Binder edits at the surface of NusA

The target is the probable transcription termination protein NusA from Methanocaldococcus.

Target sequence: MAKVRLTTEEIMKIGFFEKIANVPILDCVLNDERVAFIVKEGDVGAAIGKGGENVKTAEEKFGKKVDIIEYSDDWRKFIRNIFAPIQLDDVWVKRVGKDVVAFIKINPKVRRAVFGEKGKNLERALKILKRHTKITKIKVIVENQKFKRKRAKRPVVKDQQQEQTETKQETDVQQDVKETVKE

Starting binder sequence: MKFEFDITPPNLLEALKEAKRMIEETKREIARKGGKAKEERQALRELRIVYGVIRRMLVRYYREEGLEHLLN

Structure prediction before any mutation:
Amino acid sequence: MAKVRLTTEEIMKIGFFEKIANVPILDCVLNDERVAFIVKEGDVGAAIGKGGENVKTAEEKFGKKVDIIEYSDDWRKFIRNIFAPIQLDDVWVKRVGKDVVAFIKINPKVRRAVFGEKGKNLERALKILKRHTKITKIKVIVENQKFKRKRAKRPVVKDQQQEQTETKQETDVQQDVKETVKE
Amino acid sequence: MKFEFDITPPNLLEALKEAKRMIEETKREIARKGGKAKEERQALRELRIVYGVIRRMLVRYYREEGLEHLLN
Repeated sequence: MAKVRLTTEEIMKIGFFEKIANVPILDCVLNDERVAFIVKEGDVGAAIGKGGENVKTAEEKFGKKVDIIEYSDDWRKFIRNIFAPIQLDDVWVKRVGKDVVAFIKINPKVRRAVFGEKGKNLERALKILKRHTKITKIKVIVENQKFKRKRAKRPVVKDQQQEQTETKQETDVQQDVKETVKE
Repeated sequence: MKFEFDITPPNLLEALKEAKRMIEETKREIARKGGKAKEERQALRELRIVYGVIRRMLVRYYREEGLEHLLN
């Protein structure tokens, strides 16, 4: 059902990558900075190659960063795969009027990575979703960090905060999340 | 690139036929222009790669649907 229009450039990149990775490539989406190859579920490891050698070879050939994106029939999983390794706090899909909208809730710290330079990463993500799903729009919701961090509500009852040692540990884990959203 | 194909699952065979037609037309242009066909020779190289990719996509579709007998 989804219409995929490939340019000669995209098709030639597919041809090159299939030759070195020996896995089927379902689609190629590119912009000025990156080339994304969509692969079947289960094929990511073979596409990347040992130590990432296939990706590195393709990056050298194309002069662009190369991403391998695993296709999934579960659109929430597919959206997370498209934005990997960026951690998304929540993902859901909802029909809004005529549109099927992907909602992506994110920590403010990853906002620039999600949008990319001049919004190009978000634009790429929407292009991929339009080709492979019925999604027509992406809505980004930037989480208020005070709200997110206050699941344990530190300034609430003093005794509860002191008794909830695991809550303090969870707060420390929130700071570790910053490390996981490295690009 | 001016060589674009609308590749959808129902249109893979049409895309393959179009790529083949363009290959044959480009070969005729090369024969007609001879040494002046630099752009046409480059286009032909690219078209052959395009044809191969589309053909492999179609072959995968036939195998996944159990229609391998159509590959001859």

All structures and outcomes described here are computed predictions rather than measurements, and real binding may differ.

1. Relative to the starting binder, Glu4Pro with Glu46Ala is predicted to weaken the association with the target. Proline removes a backbone hydrogen bond donor from the binder's strand, and alanine removes a charge from its second helix. Neither binder is placed reliably on the target, so contacts cannot explain the loss. The starting binder remains the running best.

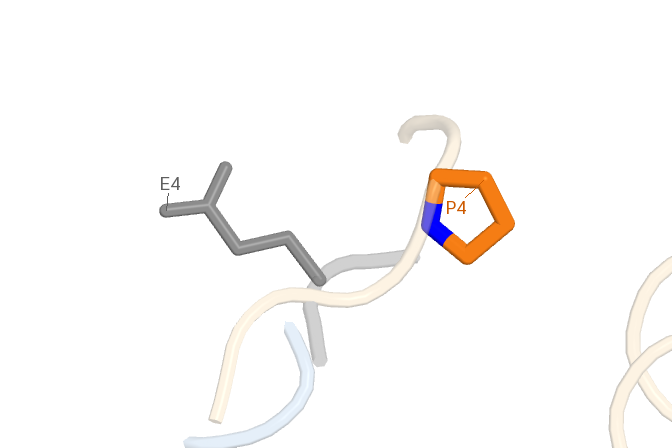
Glu4Pro is shown with the old side chain in gray and the new in orange; target residues, blue in these close-ups, are too distant to appear here. In every panel, a dashed line is a polar contact in that particular model; some don't hold up in repeat predictions, and the text doesn't count them.

2. The predicted affinity of the design with Phe5Met and Glu46Phe sinks below that of the running best. The binder's strand trades an aromatic ring for a flexible side chain, while its second helix trades an acid for a ring. The binding geometry is uncertain before and after, which leaves the cause open, and both edits are dropped.

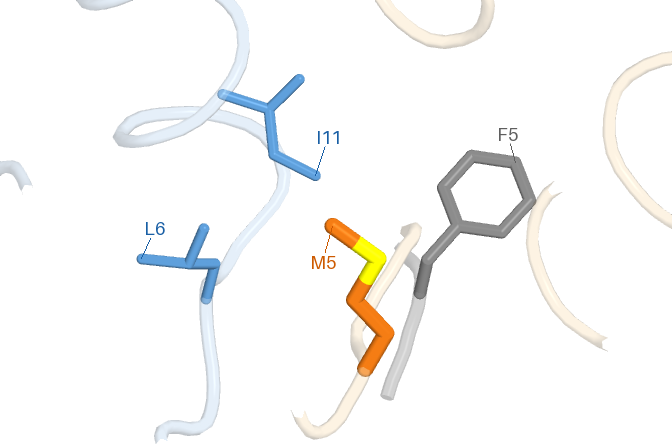
Phe5Met is shown beside target Leu6 and Ile11, with the old binder laid onto the new pose.

3. Glu64Val is expected to leave binding about as it is. The edit replaces a negative charge late in the binder's second helix with a small hydrophobic group. No dependable placement emerges with either residue, and the starting binder is retained.

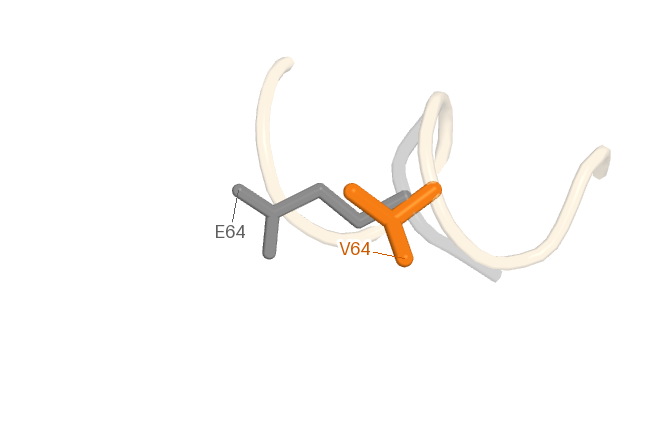
Glu64Val is shown with no target residue near enough to draw.

4. For the design with Ile7Gln and Thr8Glu, we would expect binding roughly on par with the running best's. Both edits make the loop after the binder's strand more polar. With the complex still poorly defined, the tie says little about what this loop needs at an interface. Neither edit is kept.

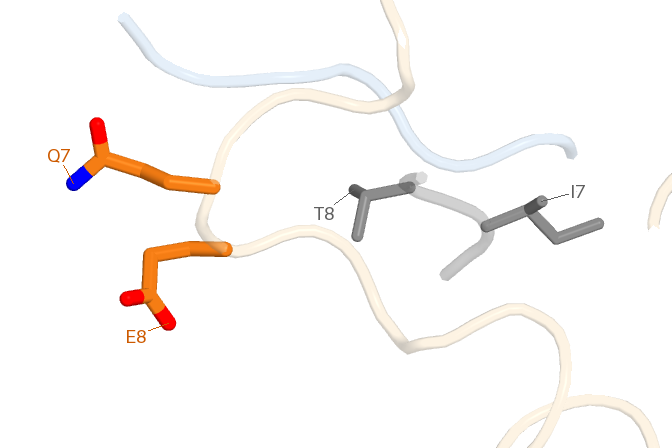
Ile7Gln and Thr8Glu are shown with no target residue in drawing range.

5. Following Glu29Lys and Glu65Lys, the target is predicted to be bound better than by the running best. Each edit reverses a charge, in the binder's first and second helix respectively. The binder now takes a defined position, yet neither lysine makes a consistent contact with the target. The benefit may come from a changed overall charge or from interactions within the binder, and it cannot be assigned to either edit alone. This design becomes the running best.

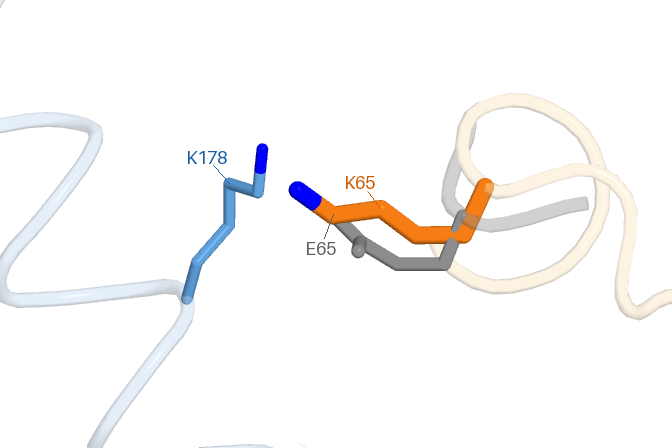
Glu65Lys is shown with target Lys178, the old binder being laid onto the new pose.

6. Relative to the running best, Val53Leu with Tyr61Leu weakens the modelled association. In the binder's second helix, Val53 rests against target Ile11 and Ile14, whereas Tyr61 has no regular partner on the target. After the edits the binder can no longer be placed with confidence. Leucine may be too long for the space valine fills, although losing the tyrosine ring could also matter. Both edits are discarded.

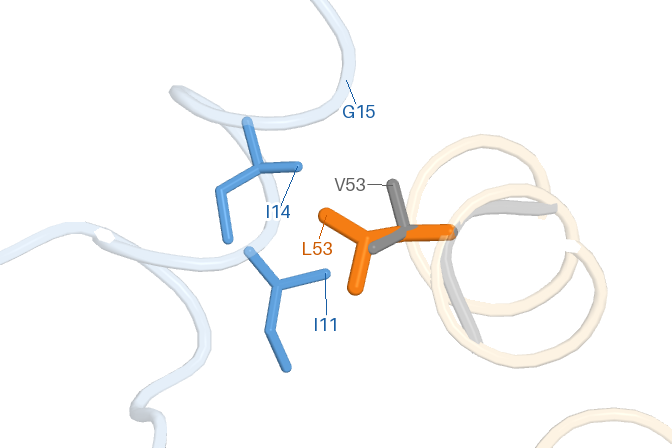
Val53Leu is overlaid on the earlier pose, beside target Ile11, Ile14 and Gly15.

7. With Val50Asp and Val53Ile, predicted affinity sinks far below that of the running best. Both binder valines lie against target Ile11, with Val53 also reaching Ile14, and the edited binder has no well-defined position. Burying aspartate against a hydrocarbon side chain would strip water from its charge without supplying a partner. That is a plausible cause, but the added bulk of isoleucine may contribute. The valines stay.

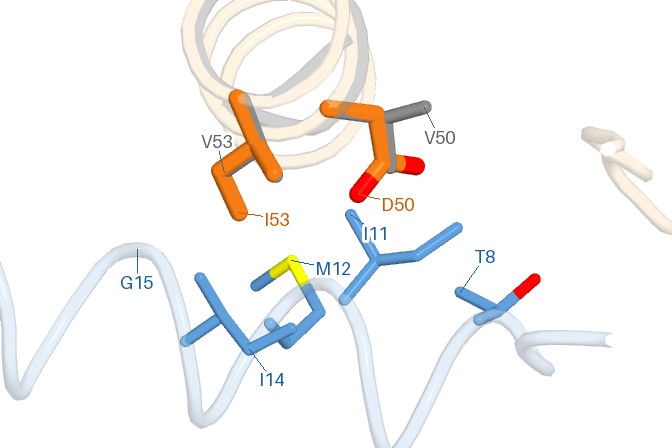
Val50Asp and Val53Ile are overlaid on the earlier pose, with target Thr8, Ile11, Met12, Ile14 and Gly15.

8. The expected effect of Glu46Gly and Arg56Tyr is to weaken binding greatly. From the second helix of the running best, Glu46 leans on target Met12 and Arg56 forms a salt bridge with target Glu18. Glycine offers no side chain for packing and tends to loosen a helix, while tyrosine cannot supply a positive charge. Either change could account for the new design's uncertain placement, and neither is carried forward.

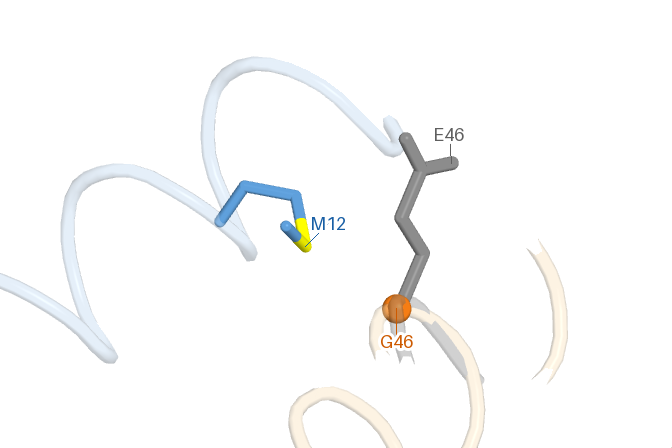
Glu46Gly is overlaid on the earlier pose, next to target Met12.

9. For the design with Ile49Val and Val50His, we would expect weaker binding than the running best's. Binder Ile49 touches target Met12, and its neighbor Val50 touches target Ile11. The edits shorten the first side chain and put a polar ring in place of the second, and the predicted complex becomes unreliable. A poorer match to this hydrophobic face of the target helix is a reasonable inference. The running best stands.

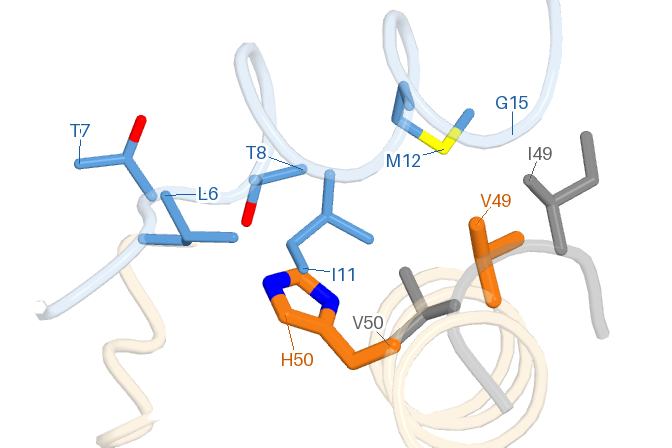
Ile49Val and Val50His are shown among target residues including Thr8, Ile11 and Met12.

10. Following Val50Phe and Arg60Lys, the target is predicted to be bound far worse than by the running best. Binder Arg60, in the second helix, forms a salt bridge with target Glu18, lies against Pro24 and donates a hydrogen bond to the backbone of Ile25. Lysine keeps the charge but lacks the broad guanidinium group suited to serving several partners. Phenylalanine, meanwhile, may crowd target Ile11 where valine fits. No trustworthy geometry remains to distinguish these explanations, and both edits are dropped.

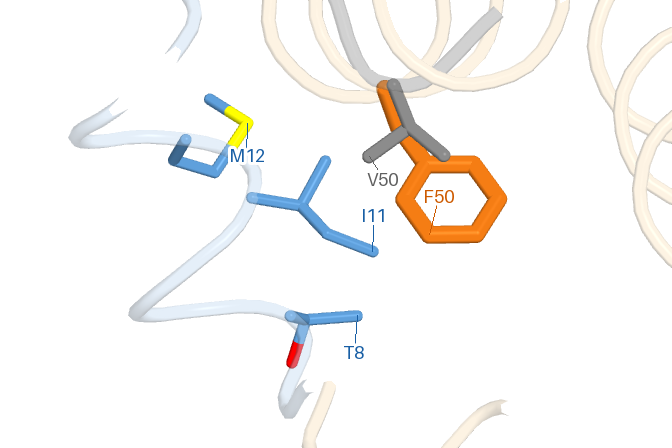
Val50Phe is shown with target Thr8, Ile11 and Met12.

11. Compared with the running best, Glu46Gly with Val53Asp weakens the computed association. The first edit removes the side chain that meets target Met12, and the second puts a charge where valine meets target Ile11 and Ile14. The binder loses its defined position, as might be expected if this patch favors nonpolar packing from a firm helix. The design is set aside.

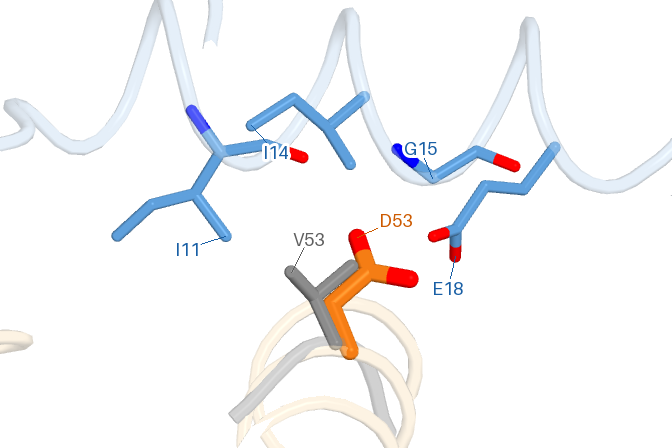
Val53Asp is overlaid on the earlier pose, near target Ile11, Ile14, Gly15 and Glu18.

12. The predicted affinity of the design with Thr26Val and Lys36Glu rises far above that of the running best. Position 26 is in the binder's first helix and position 36 in the following loop, and neither engages the target consistently before or after. The binder nevertheless shifts. Its Glu4 now meets target Leu6, its Thr8 meets target Val4, and its Val50 reaches target Thr8, while its Phe5 and Met57 give up their packing against target Leu6. Valine may improve the binder's internal packing, and glutamate may offset nearby positive charges, but their separate effects are unknown. Both edits enter the running best.

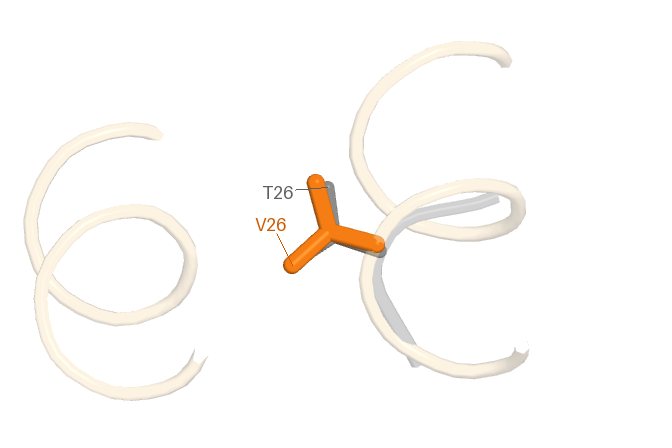
Thr26Val is shown with the old binder laid onto the new pose and no target residue close enough to draw.

13. What Phe5Ser and Val50Tyr are predicted to do to binding is weaken it sharply. In the running best, binder Phe5 makes a backbone hydrogen bond with target Leu6 and packs against target Ile11, while binder Val50 sits against target Thr8 and Ile11. Serine could keep the backbone bond but cannot replace the ring's surface, and tyrosine is much larger than valine. The new placement is uncertain, perhaps because packing around target Ile11 is disturbed from both strand and helix. Neither edit is kept.

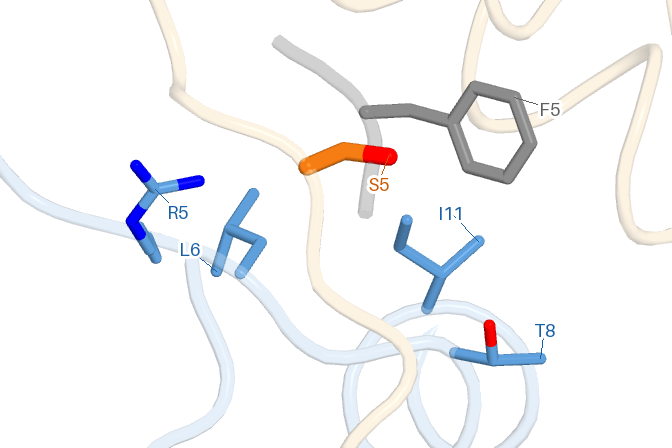
Phe5Ser is shown with target Arg5, Leu6, Thr8 and Ile11.

14. With Val50Gln and Val53Ser, we would expect binding to be much weaker than the running best's. Between them, these binder valines cover target Thr8, Ile11 and Gly15, and without them no convincing complex is predicted. The replacements are polar but neutral, which suggests that this patch can be spoiled even without burying a charge. The running best is unchanged.

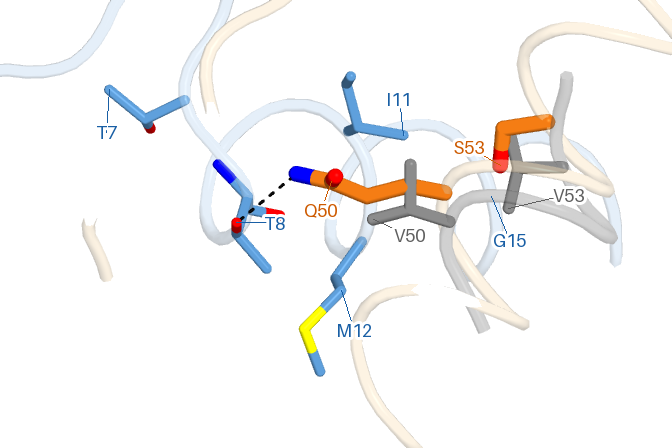
Val50Gln and Val53Ser are shown with target Thr7, Thr8, Ile11, Met12 and Gly15.

15. After Val50Leu and Val53Ile, the target is expected to be bound far less well than by the running best. Here the complex remains well defined. Binder Leu50 keeps the contacts with target Thr8 and Ile11, binder Ile53 adds target Met12 to Ile11 and Gly15, and binder Arg56 gains a hydrogen bond to the backbone of target Gly15. These contacts do not explain the loss. The larger side chains may strain a close fit between the helices, so that touching more of the target need not mean fitting it better. Both valines are retained.

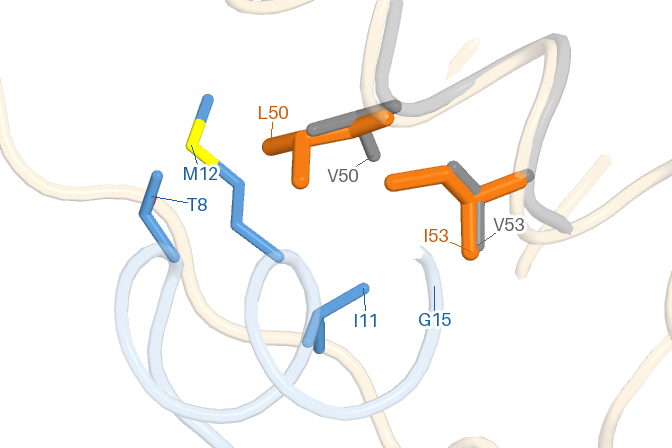
Val50Leu and Val53Ile are shown with target Thr8, Ile11, Met12 and Gly15, the old binder being laid onto the new pose.

16. Relative to the running best, Glu14Pro greatly strengthens the predicted association. The position lies near the start of the binder's first helix, and neither residue there holds a contact with the target. The changes appear elsewhere: binder Glu4 gains packing against target Arg5, and binder Thr8 exchanges its packing against target Val4 for a hydrogen bond to that residue's backbone. Proline restricts the backbone and is often accommodated in a helix's first turn, so it may steady the preceding loop and strand. The edit joins the running best.

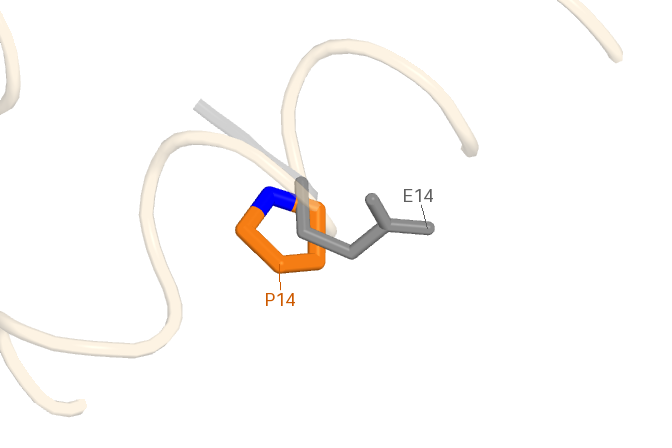
Glu14Pro is shown with no target residue near enough to appear.

17. With Glu4Val and Glu46Val, predicted affinity stays about level with the running best. Binder Glu4 lies along target Arg5, Leu6 and Thr7 and forms a salt bridge with Arg5, and valine keeps only the packing against Arg5. Meanwhile, binder Val46 keeps the contact with target Met12 and adds target Thr8, and binder Asp6 comes against target Arg5. The gains and losses may cancel, or each may be small. The edits are not adopted.

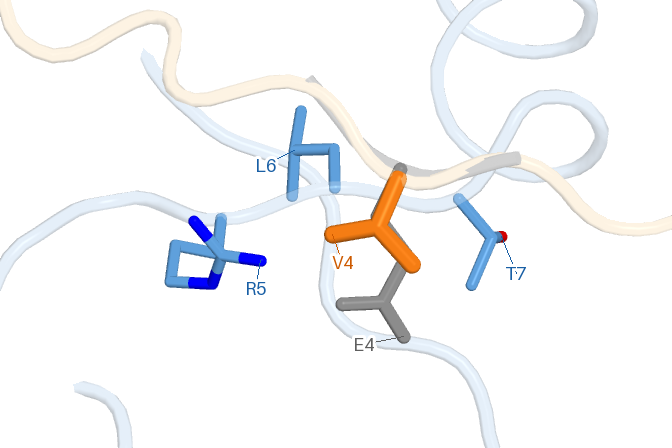
Glu4Val is shown with target Arg5, Leu6 and Thr7.

The best overall is design 16, which carries Glu14Pro, Thr26Val, Glu29Lys, Lys36Glu and Glu65Lys. It has a confidently modelled interface and is predicted to bind far better than the starting binder.

Final binder sequence: MKFEFDITPPNLLPALKEAKRMIEEVKRKIARKGGEAKEERQALRELRIVYGVIRRMLVRYYREKGLEHLLN

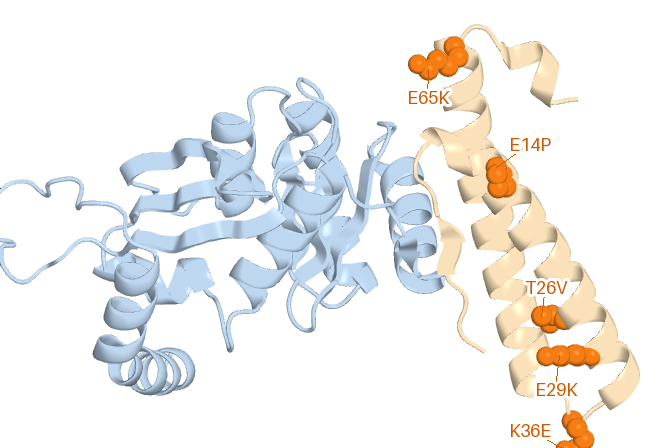
The whole final complex is shown with the target in pale blue, the binder in pale orange and the side chains that differ from the start as orange spheres.

The predictions favor a binder that pairs with the target's N-terminal strand and lays a helix against the adjoining target helix. Binder Phe3, Phe5 and Ile7 make backbone hydrogen bonds with target Thr8, Leu6 and Val4 respectively, and add hydrophobic packing, notably Phe5 against target Ile11. From the binder's second helix, Val50 and Val53 close around the same Ile11, Ile49 meets target Met12, and Met57 meets target Ile14. Charged side chains complete the site, with binder Arg60 pairing with target Glu18 and binder Glu64 with target Lys40. Binder positions 4 and 46 appear less demanding, since they accept valine together in place of glutamate.

Small hydrophobic side chains are favored at binder positions 50 and 53. Every design with a charged, polar or larger residue at either has weaker predicted binding, although each also carries a second edit. With the same caution, the predictions argue against giving up binder Phe5 or Arg60, or placing glycine at position 46. All the retained edits lie at positions without a steady target contact, so the favored approach is to preserve the close-fitting interface and adjust the charge, and perhaps the packing and rigidity, of the scaffold that presents it.